Designing an antibody against a Ligilactobacillus DUF3168 protein

How does an antibody grip a surface that mixes charged, polar and greasy groups? The DUF3168 domain-containing protein from Ligilactobacillus poses this problem at a site where a helix bearing acidic and hydrophobic side chains lies near glutamine-containing loops and arginine-bearing strands. Any polar group covered there gives up water and needs a partner in return.

The target sequence is: MTPDQLIYDYLFELSLDAGYTTYDHLPLESENAPYPFVVIGAVQTIPTTTKNAVYGQITVNIDVWGNAESRFEVSKIMNDIFVQAMQPVRIQGYSIRLRIDRSDNQIIQDMSVPNTILNHGMLTLIFNIN

The starting antibody Fv is: VH: QVQLQESGPGLVKPSETLSLTCTVSGFSGRYYAFHWVRQAPGKGLEWLGVIDLAEGTGYNTPFTSRLTISVDTSKNQFSLKLSSVTAADTAVYYCARTNITYLAHWGQGTLVTVSS VL: EIVLTQSPDFQSVTPKEKVTITCRASQSFIFNVHWYQQKPDQSPKLLIKHTSTLHSGIPSRFSGSGSGTDFTLTINSLEAEDAATYYCQQQYDWTVTFGQGTKLEIK

A model of the two together, with the target as the first chain:
């Protein structure tokens, strides 16, 4: 298994284990995804996870979506994922370390859905892999 | 439902090798790791080591010269060998599985007594 | 090496009372602890994962909190069945560390 796929699977499982609704794609409006939810991996209508395997570094982008009333909850989910990702782990022989100094997050309001204001958390995690 | 079952001899003589096997009802999952943990009578939990399905191992520092953990995926088993045992190695031995960093699934434990 | 030190080692408690058990890490770069309950002659049972997340099937009277080096397990209204030994645990890289345990018994 490649380090890229390991980290995708690890973060997906981490989000599920924390109790969050988690997708590998941005769900369609017709899927009626319950807010809030987490997106890890390929997303066909917004930027997906960016992988950059330079000198054993991998970048993963995670999106957290909430309705207009969920700004605090979106922030909490982002912080929970970030804090759990700080935990150094070894998986399948790889040592996985978060670059805290190079990782970031932000929350913006999204109005791309008609008559709806959404809170969109964007979390960029950079890992050193050995 | 994941289940783990320890098996092996309950009595081992000093200086010999303690050998235990854990049978697991679910070896699926790419990031699962399998652990051995022991508990001497009246004492706390002591982590011994871990193996994953890529055969990567980690051992607790005091045991690095005596402990070998191995896995046989064709039999859904992982095993512990602890060489040169003494009475201090008398304990209940547990096998356990992690999902990420916590041990959600434990065997029932097997008492191993080291005595002449 | 990371050492987890629990406090207290032993506590005799009255039913319905609130009980708090602490777990202190020797180094500040651990970020999560997990909590286990062990009754006599039984395997440990996971209660709290990732510091504050209640494991499936665990009563809501159990809760966890903490960050940095200081973590707590709280039992908000102790029941007789909660008499047991409690352990905190962390994993750094491969290495798993347990606290020394806290034994609770009922008055």
């Amino acid at each position: 298994m490649t380090p890229d796929q390991l980290i995708y699977d690890y973060l997906f499982e981490l989000s599920l284990d924390a109790g969050y609704t988690t997708y590998d794609h941005l769900p369609l409006e017709s899927e009626n995804a319950p807010y809030p939810f987490v997106v890890i991996g390929a997303v066909q209508t917004i930027p997906t996870t960016t992988k950059n395997a330079v000198y054993g570094q991998i970048t993963v982008n995670i999106d957290v979506w909430g309705n207009a009333e969920s700004r605090f909850e979106v922030s909490k989910i982002m912080n929970d994922i970030f804090v759990q990702a700080m935990q150094p782990v070894r998986i399948q022989g790889y040592s996985i370390r978060l670059r805290i100094d190079r990782s970031d997050n932000q929350i913006i309001q999204d109005m791309s859905v008609p008559n709806t204001i959404l809170n969109h958390g964007m979390l960029t995690l950079i890992f050193n892999i050995n | 439902q994941v289940q783990l079952q320890e098996s092996g001899p309950g009595l081992v003589k000093p200086s010999e090798t303690l050998s235990l096997t854990c049978t697991v009802s679910g070896f699926s999952g790419r990031y699962y790791a399998f652990h051995w943990v022991r508990q001497a009578p009246g004492k706390g939990l002591e982590w011994l080591g871990v193996i994953d399905l890529a055969e990567g191992t980690g051992y607790n520092t005091p045991f690095t010269s005596r402990l070998t953990i191995s896995v046989d995926t064709s039999k859904n088993q992982f095993s512990l060998k602890l060489s040169s045992v003494t009475a201090a190695d008398t304990a209940v031995y547990y096998c356990a599985r992690t999902n990420i960093t916590y041990l959600a699934h434990w065997g029932q434990g097997t008492l191993v007594t080291v005595s002449s | 090496e990371i050492v987890l030190t629990q406090s207290p080692d032993f506590q005799s408690v009255t039913p319905k009372e609130k009980v708090t058990i602490t777990c202190r890490a020797s180094q500040s770069f651990i970020f999560n602890v997990h909590w286990y309950q062990q009754k006599p002659d039984q395997s440990p049972k996971l209660l709290i994962k990732h510091t504050s997340t209640l494991h499936s099937g665990i009563p809501s009277r159990f809760s966890g909190s903490g960050s940095g080096t200081d973590f707590t397990l709280t039992i908000n209204s102790l029941e007789a069945e909660d008499a047991a030994t409690y352990y905190c645990q962390q994993q750094y890289d491969w290495t798993v560390t347990f606290g020394q345990g806290t034994k609770l018994e009922i008055k």

All structures and effects described here are computed predictions, not measurements. Binder residues carry H: for the heavy chain or L: for the light chain, target residues have no prefix, and numbering is sequential along each chain. Each variant is compared with the current lead, initially the starting design.

Can H:R30S be regarded as beneficial for engaging the target? No, it is predicted to be inconsequential, and it is not kept. In CDR-H1, the arginine touches M1, forms a salt bridge with D9 and hydrogen-bonds to Q92 through its backbone. Serine retains only the M1 contact, which suggests that the arginine's polar links bring little net gain.

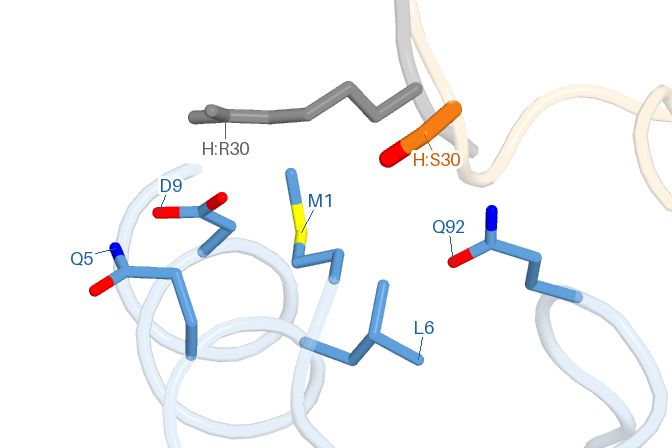
H:R30S is shown near M1, D9 and Q92, with the old side chain gray, the new one orange and target residues blue. Only one of the repeated predictions is pictured each time, with dashes for its possible hydrogen bonds; a bond that most other predictions lack is treated as absent in the text.

Is predicted binding stronger or weaker with L:D93E? Neither; it is about equal, so aspartate stays. This CDR-L3 residue pairs backbone to backbone with P88 and forms salt bridges with R90 and R97. The longer glutamate keeps P88 and R97 but trades R90 for a hydrogen bond to S95, while L:Y92 gains one to R97. Either acid appears to suit this basic patch.

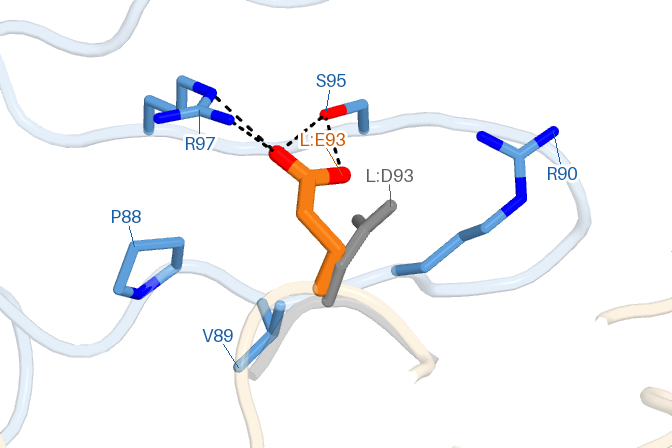
L:D93E is shown with target residues P88, R90, S95 and R97.

If the binder carries L:W94F, does its binding get stronger? No, it is expected to stay about the same, and the current lead stands. Both rings rest against R90 from CDR-L3, and L:Y92 picks up a hydrogen bond to R97. The smaller aromatic face seems sufficient beside the arginine.

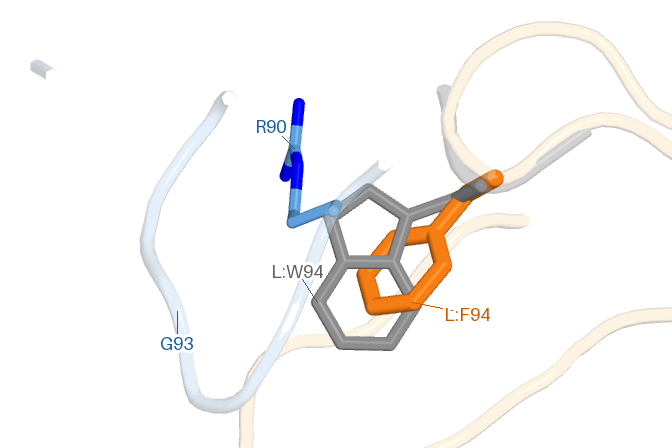
L:W94F is shown with target residues R90 and G93.

Can L:D93G be counted as a benefit? No, it is predicted to be detrimental and is dropped. The variant cannot be placed reliably on the target, so its contacts are unknown. Glycine removes the charge that pairs with R90 and R97, and its flexibility may also loosen the backbone that meets P88.

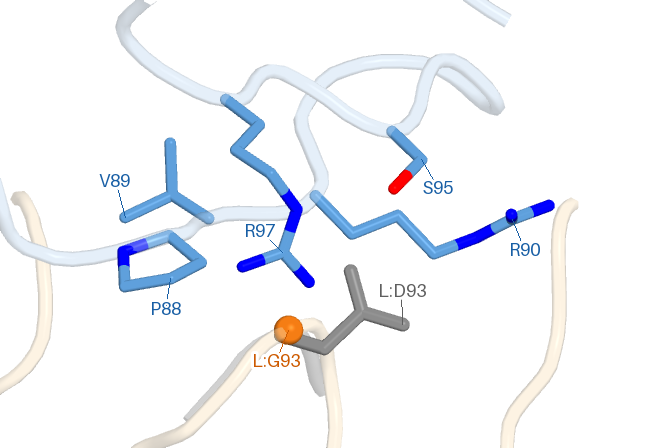
L:D93G is shown with target residues P88, R90 and R97.

Which word fits the binding of L:H50N+L:D93Q, stronger or weaker? Much weaker, by prediction, and neither swap is kept. In the current lead, L:H50 of CDR-L2 hydrogen-bonds to D17 and lies against Q84. Asparagine may fall short of these partners, while glutamine at L:93 cannot form salt bridges with the arginines. No dependable structure emerges, and the blame cannot be divided.

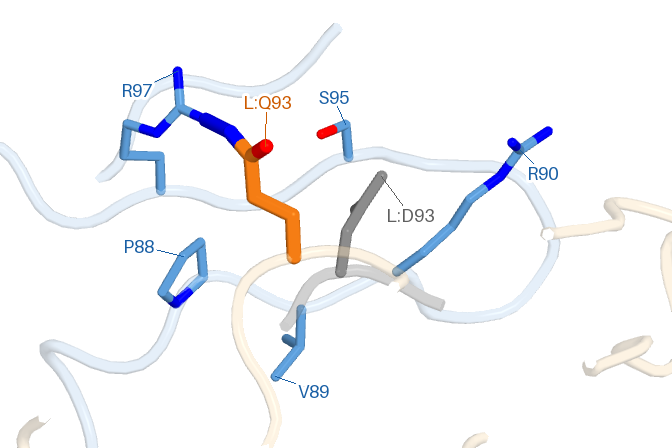
The L:D93Q swap is shown with target residues P88, R90 and R97.

Would L:K49E strengthen binding? No, modelled binding weakens sharply instead, so lysine stays. Although it belongs to the framework, L:K49 reaches D17 and forms a salt bridge. The variant's placement is uncertain, but putting a negative charge beside that aspartate would plausibly turn attraction into repulsion.

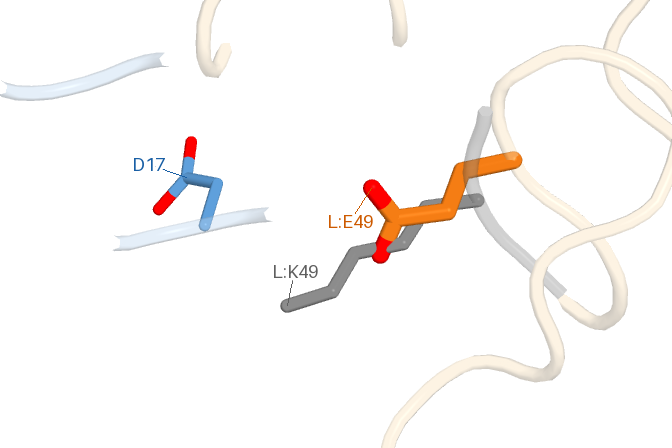
L:K49E is shown with target residue D17.

Is H:I100L beneficial for engaging the target? Yes, it is predicted to help, and this variant becomes the current lead. In CDR-H3, isoleucine sits against Y10, E13 and L14 on the helix, whereas leucine meets Y10, L14 and D17. Moving the branch one carbon outward may fit this surface better. Contacts also shift elsewhere: L:W94 gains a hydrogen bond to the R90 backbone, H:R30 loses its bond to Q92, H:D52 loses its bond to G93, and L:F31 eases away from Q87.

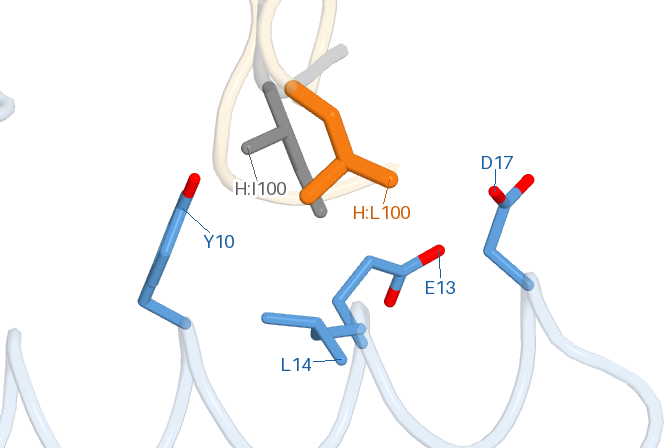
H:I100L is shown with target residues Y10, E13, L14 and D17.

Does H:D52H make binding stronger or weaker? Far weaker in the prediction, so it is discarded. The CDR-H2 aspartate nestles against Q92 and hydrogen-bonds to its backbone. A bulkier, mostly neutral histidine may be unable to do the same, though there is no trustworthy model of the complex to confirm this.

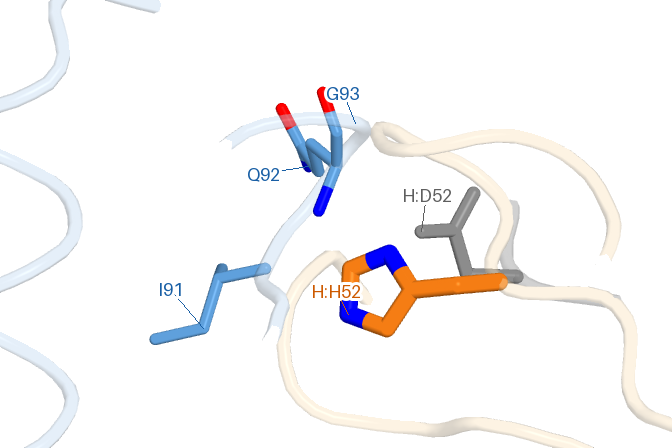
H:D52H is shown near target residues I91, Q92 and G93, with the variant laid onto the earlier design's pose.

If the binder carries H:R30S+L:F31I, does it bind more strongly? Yes, it is expected to, and both swaps join the current lead. H:R30, which by now pairs with E13, gives way to a serine that touches M1, hydrogen-bonds to D9 and bonds to Q92 through its backbone. In CDR-L1, isoleucine settles against Q87, which phenylalanine only grazes.

Nearby, H:Y31 gains a hydrogen bond to E13, H:D52 regains G93 and H:T101 meets Q87, while the bonds from H:Y31 to L6, L:N32 to Q87 and L:W94 to R90 disappear. The earlier indifference to H:R30S points toward L:F31I, but the background has changed, so neither swap can take sole credit.

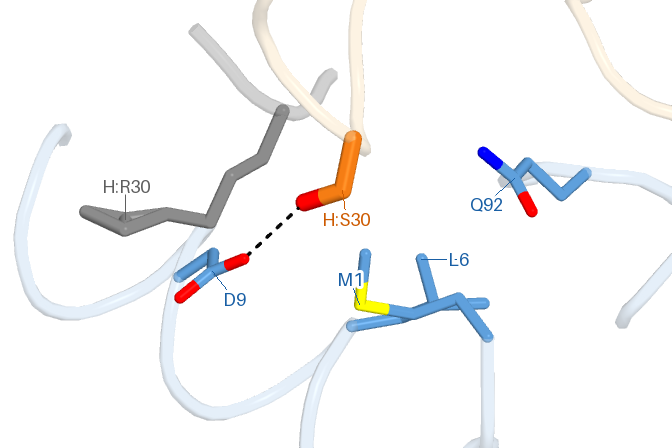
H:R30S is shown near target residues M1, D9 and Q92, with the old binder laid onto the new pose.

Can L:Y92V be regarded as helpful? No, it is computed to be detrimental, and tyrosine stays. Its CDR-L3 ring lies against P88, a pairing that often suits aromatics and proline. Valine merely brushes Q87 and P88, and L:D93 loses its salt bridge to R90, so the ring may also steady its neighbour.

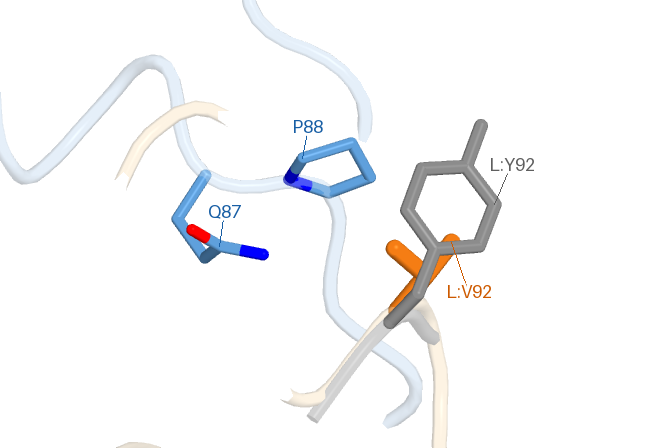
L:Y92V is shown with target residues Q87 and P88.

Stronger or weaker: which describes binding with H:S30Y? Weaker, the prediction says, so serine remains. Tyrosine preserves the hydrogen bonds to D9 and Q92 and spreads over M1, L6, D9 and Q92, but adjacent H:Y31 loses touch with I91. Since a long arginine is tolerated here earlier, the trouble may be the rigid ring displacing its neighbour more than size alone.

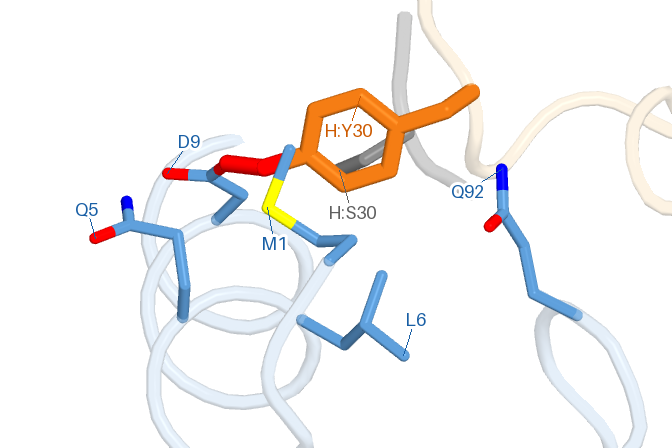
H:S30Y is shown with target residues M1, L6, D9 and Q92.

Would H:L100Y+L:D93G tighten binding? No, predicted binding falls steeply, and the pair is set aside. The swaps enlarge the leucine facing Y10, E13, L14 and D17 and remove the acid facing R90 and R97. No reliable arrangement is found for the complex. L:D93G is already unfavorable alone, but this variant cannot establish the tyrosine's share.

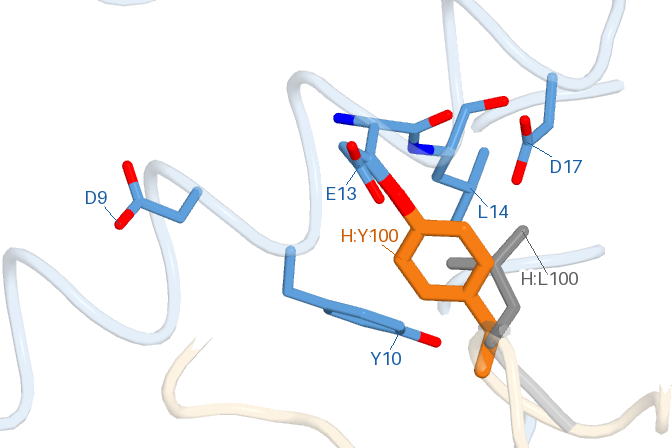
The H:L100Y swap is shown with target residues Y10, E13, L14 and D17.

Does H:G56S benefit engagement of the target? Yes, it is predicted to, and it is carried into the current lead. The CDR-H2 glycine has no lasting contact with the target, and serine only skims Q92 and G93. The contacts do not explain the gain, although replacing glycine might make the loop less floppy.

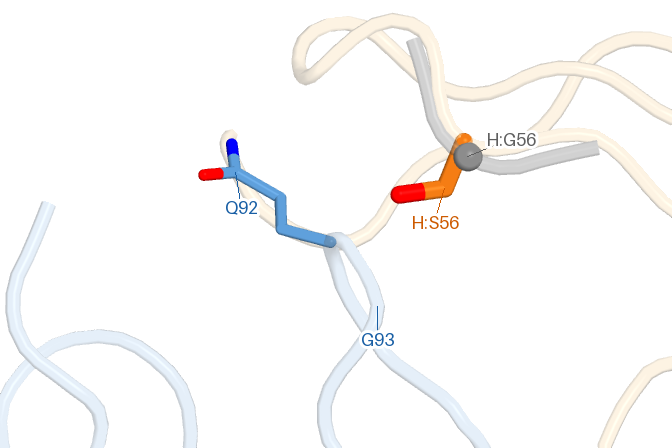
H:G56S is shown with target residues Q92 and G93.

Is binding stronger or weaker with L:K49A? Much weaker, as modelled, so lysine is retained. Alanine loses D17 altogether. L:N32 trades its hydrogen bond to Q84 for a backbone bond to Q87, H:Y31 leaves D9, and H:N99 loses its bond to E13. Because alanine adds no repelling charge, the lysine's salt bridge itself appears to matter.

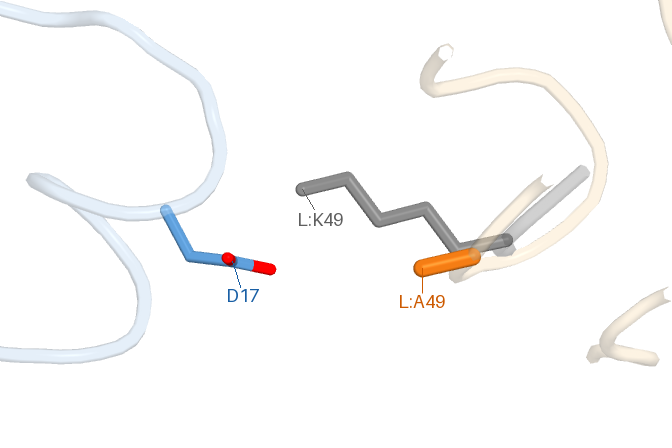
L:K49A is shown with target residue D17.

If the binder carries H:L100I+H:Y102W, does its grip improve? No, it is expected to weaken greatly, and both CDR-H3 swaps are dropped. Isoleucine keeps Y10, E13 and L14 but misses D17, while tryptophan touches D17 without the tyrosine's hydrogen bond. The links from H:Y31 to Y10, H:N99 to E13 and L:N32 to Q84 also go. A poorer hold on D17 is a plausible shared cause, though the swaps' effects are not separated here.

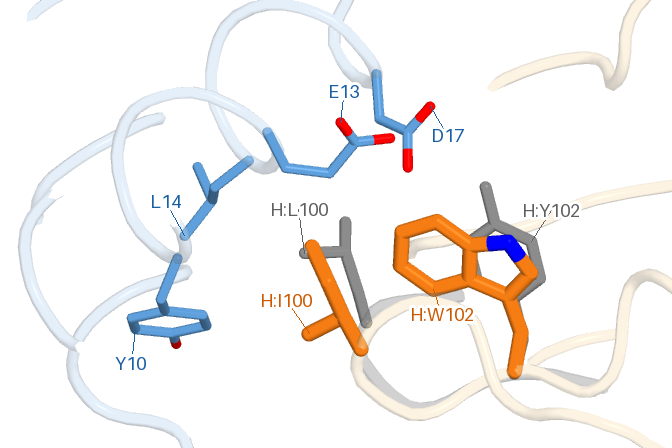
H:L100I+H:Y102W is shown with target residues Y10, E13, L14 and D17.

Can L:Q91N be considered beneficial? No, it is predicted to be detrimental, so glutamine stays in CDR-L3. Both residues bond to Q87 through their backbone, so the direct contact does not explain the loss. The shorter amide may act indirectly: L:Y92 gains a hydrogen bond to R97, but H:N99 loses its bond to E13 and L:D93 its salt bridge to R90.

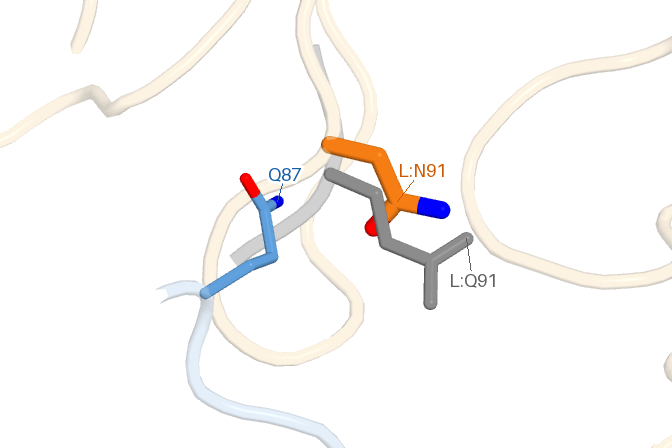
L:Q91N is shown with target residue Q87.

Which word suits binding with H:L100Y alone, stronger or weaker? Far weaker, by prediction, and leucine stays. Tyrosine touches the same helix residues and adds hydrogen bonds to the backbones of E13 and L14, yet H:Y31 comes away from D9, Y10 and I91. The large ring seems to win its own contacts at the expense of the surrounding fit.

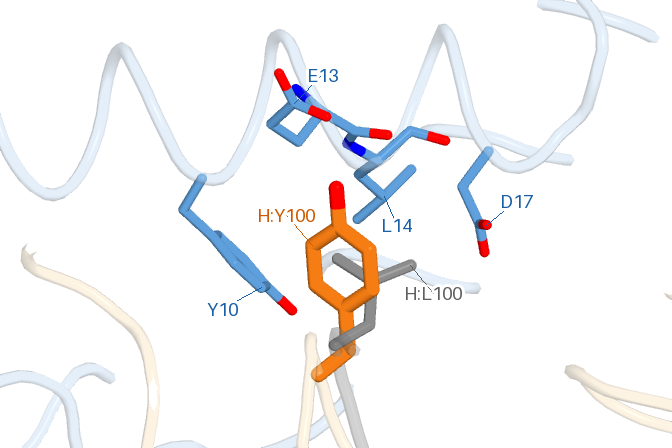
H:L100Y is shown with target residues Y10, E13, L14 and D17.

The best design overall carries H:R30S+H:G56S+H:I100L+L:F31I. It is predicted to bind far better than the starting design, and its interface is modelled with confidence.

Its sequence is: VH: QVQLQESGPGLVKPSETLSLTCTVSGFSGSYYAFHWVRQAPGKGLEWLGVIDLAESTGYNTPFTSRLTISVDTSKNQFSLKLSSVTAADTAVYYCARTNLTYLAHWGQGTLVTVSS VL: EIVLTQSPDFQSVTPKEKVTITCRASQSFIINVHWYQQKPDQSPKLLIKHTSTLHSGIPSRFSGSGSGTDFTLTINSLEAEDAATYYCQQQYDWTVTFGQGTKLEIK

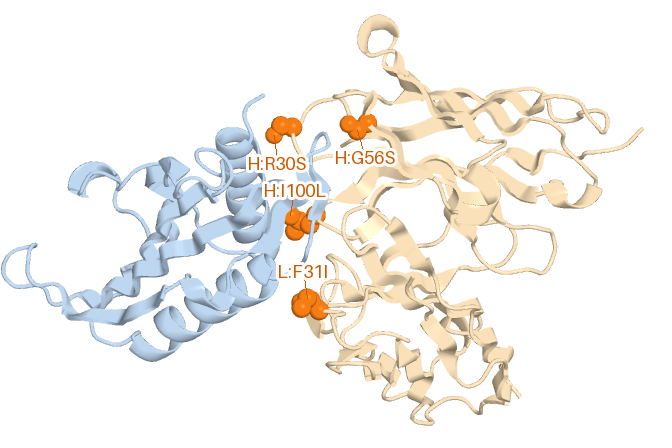
The whole final complex is shown with the target pale blue, the binder pale orange and side chains that differ from the start as orange spheres.

What, then, does this target want from a binder? Along the acidic helix, the predictions favor surrounding D17 with a positive charge at L:49 and hydrogen-bond donors such as L:H50 and H:Y102, although those last residues are changed only in combinations. They prefer leucine at H:100 over isoleucine and especially tyrosine, with room for H:Y31 to lie against D9, Y10, E13 and I91.

Around Q92 and G93, they favor small polar side chains: aspartate at H:52, serine at H:56, and serine at H:30 when accompanied by isoleucine at L:31, which faces M86 and Q87. In CDR-L3, they favor glutamine at L:91, an aromatic ring at L:92 against P88, either acid at L:93 near the arginines, and tryptophan or phenylalanine at L:94. They disfavor removing or reversing the charge at L:49, glycine at L:93, histidine at H:52, and rings at H:30 or H:100 that add local contacts while costing H:Y31 its own.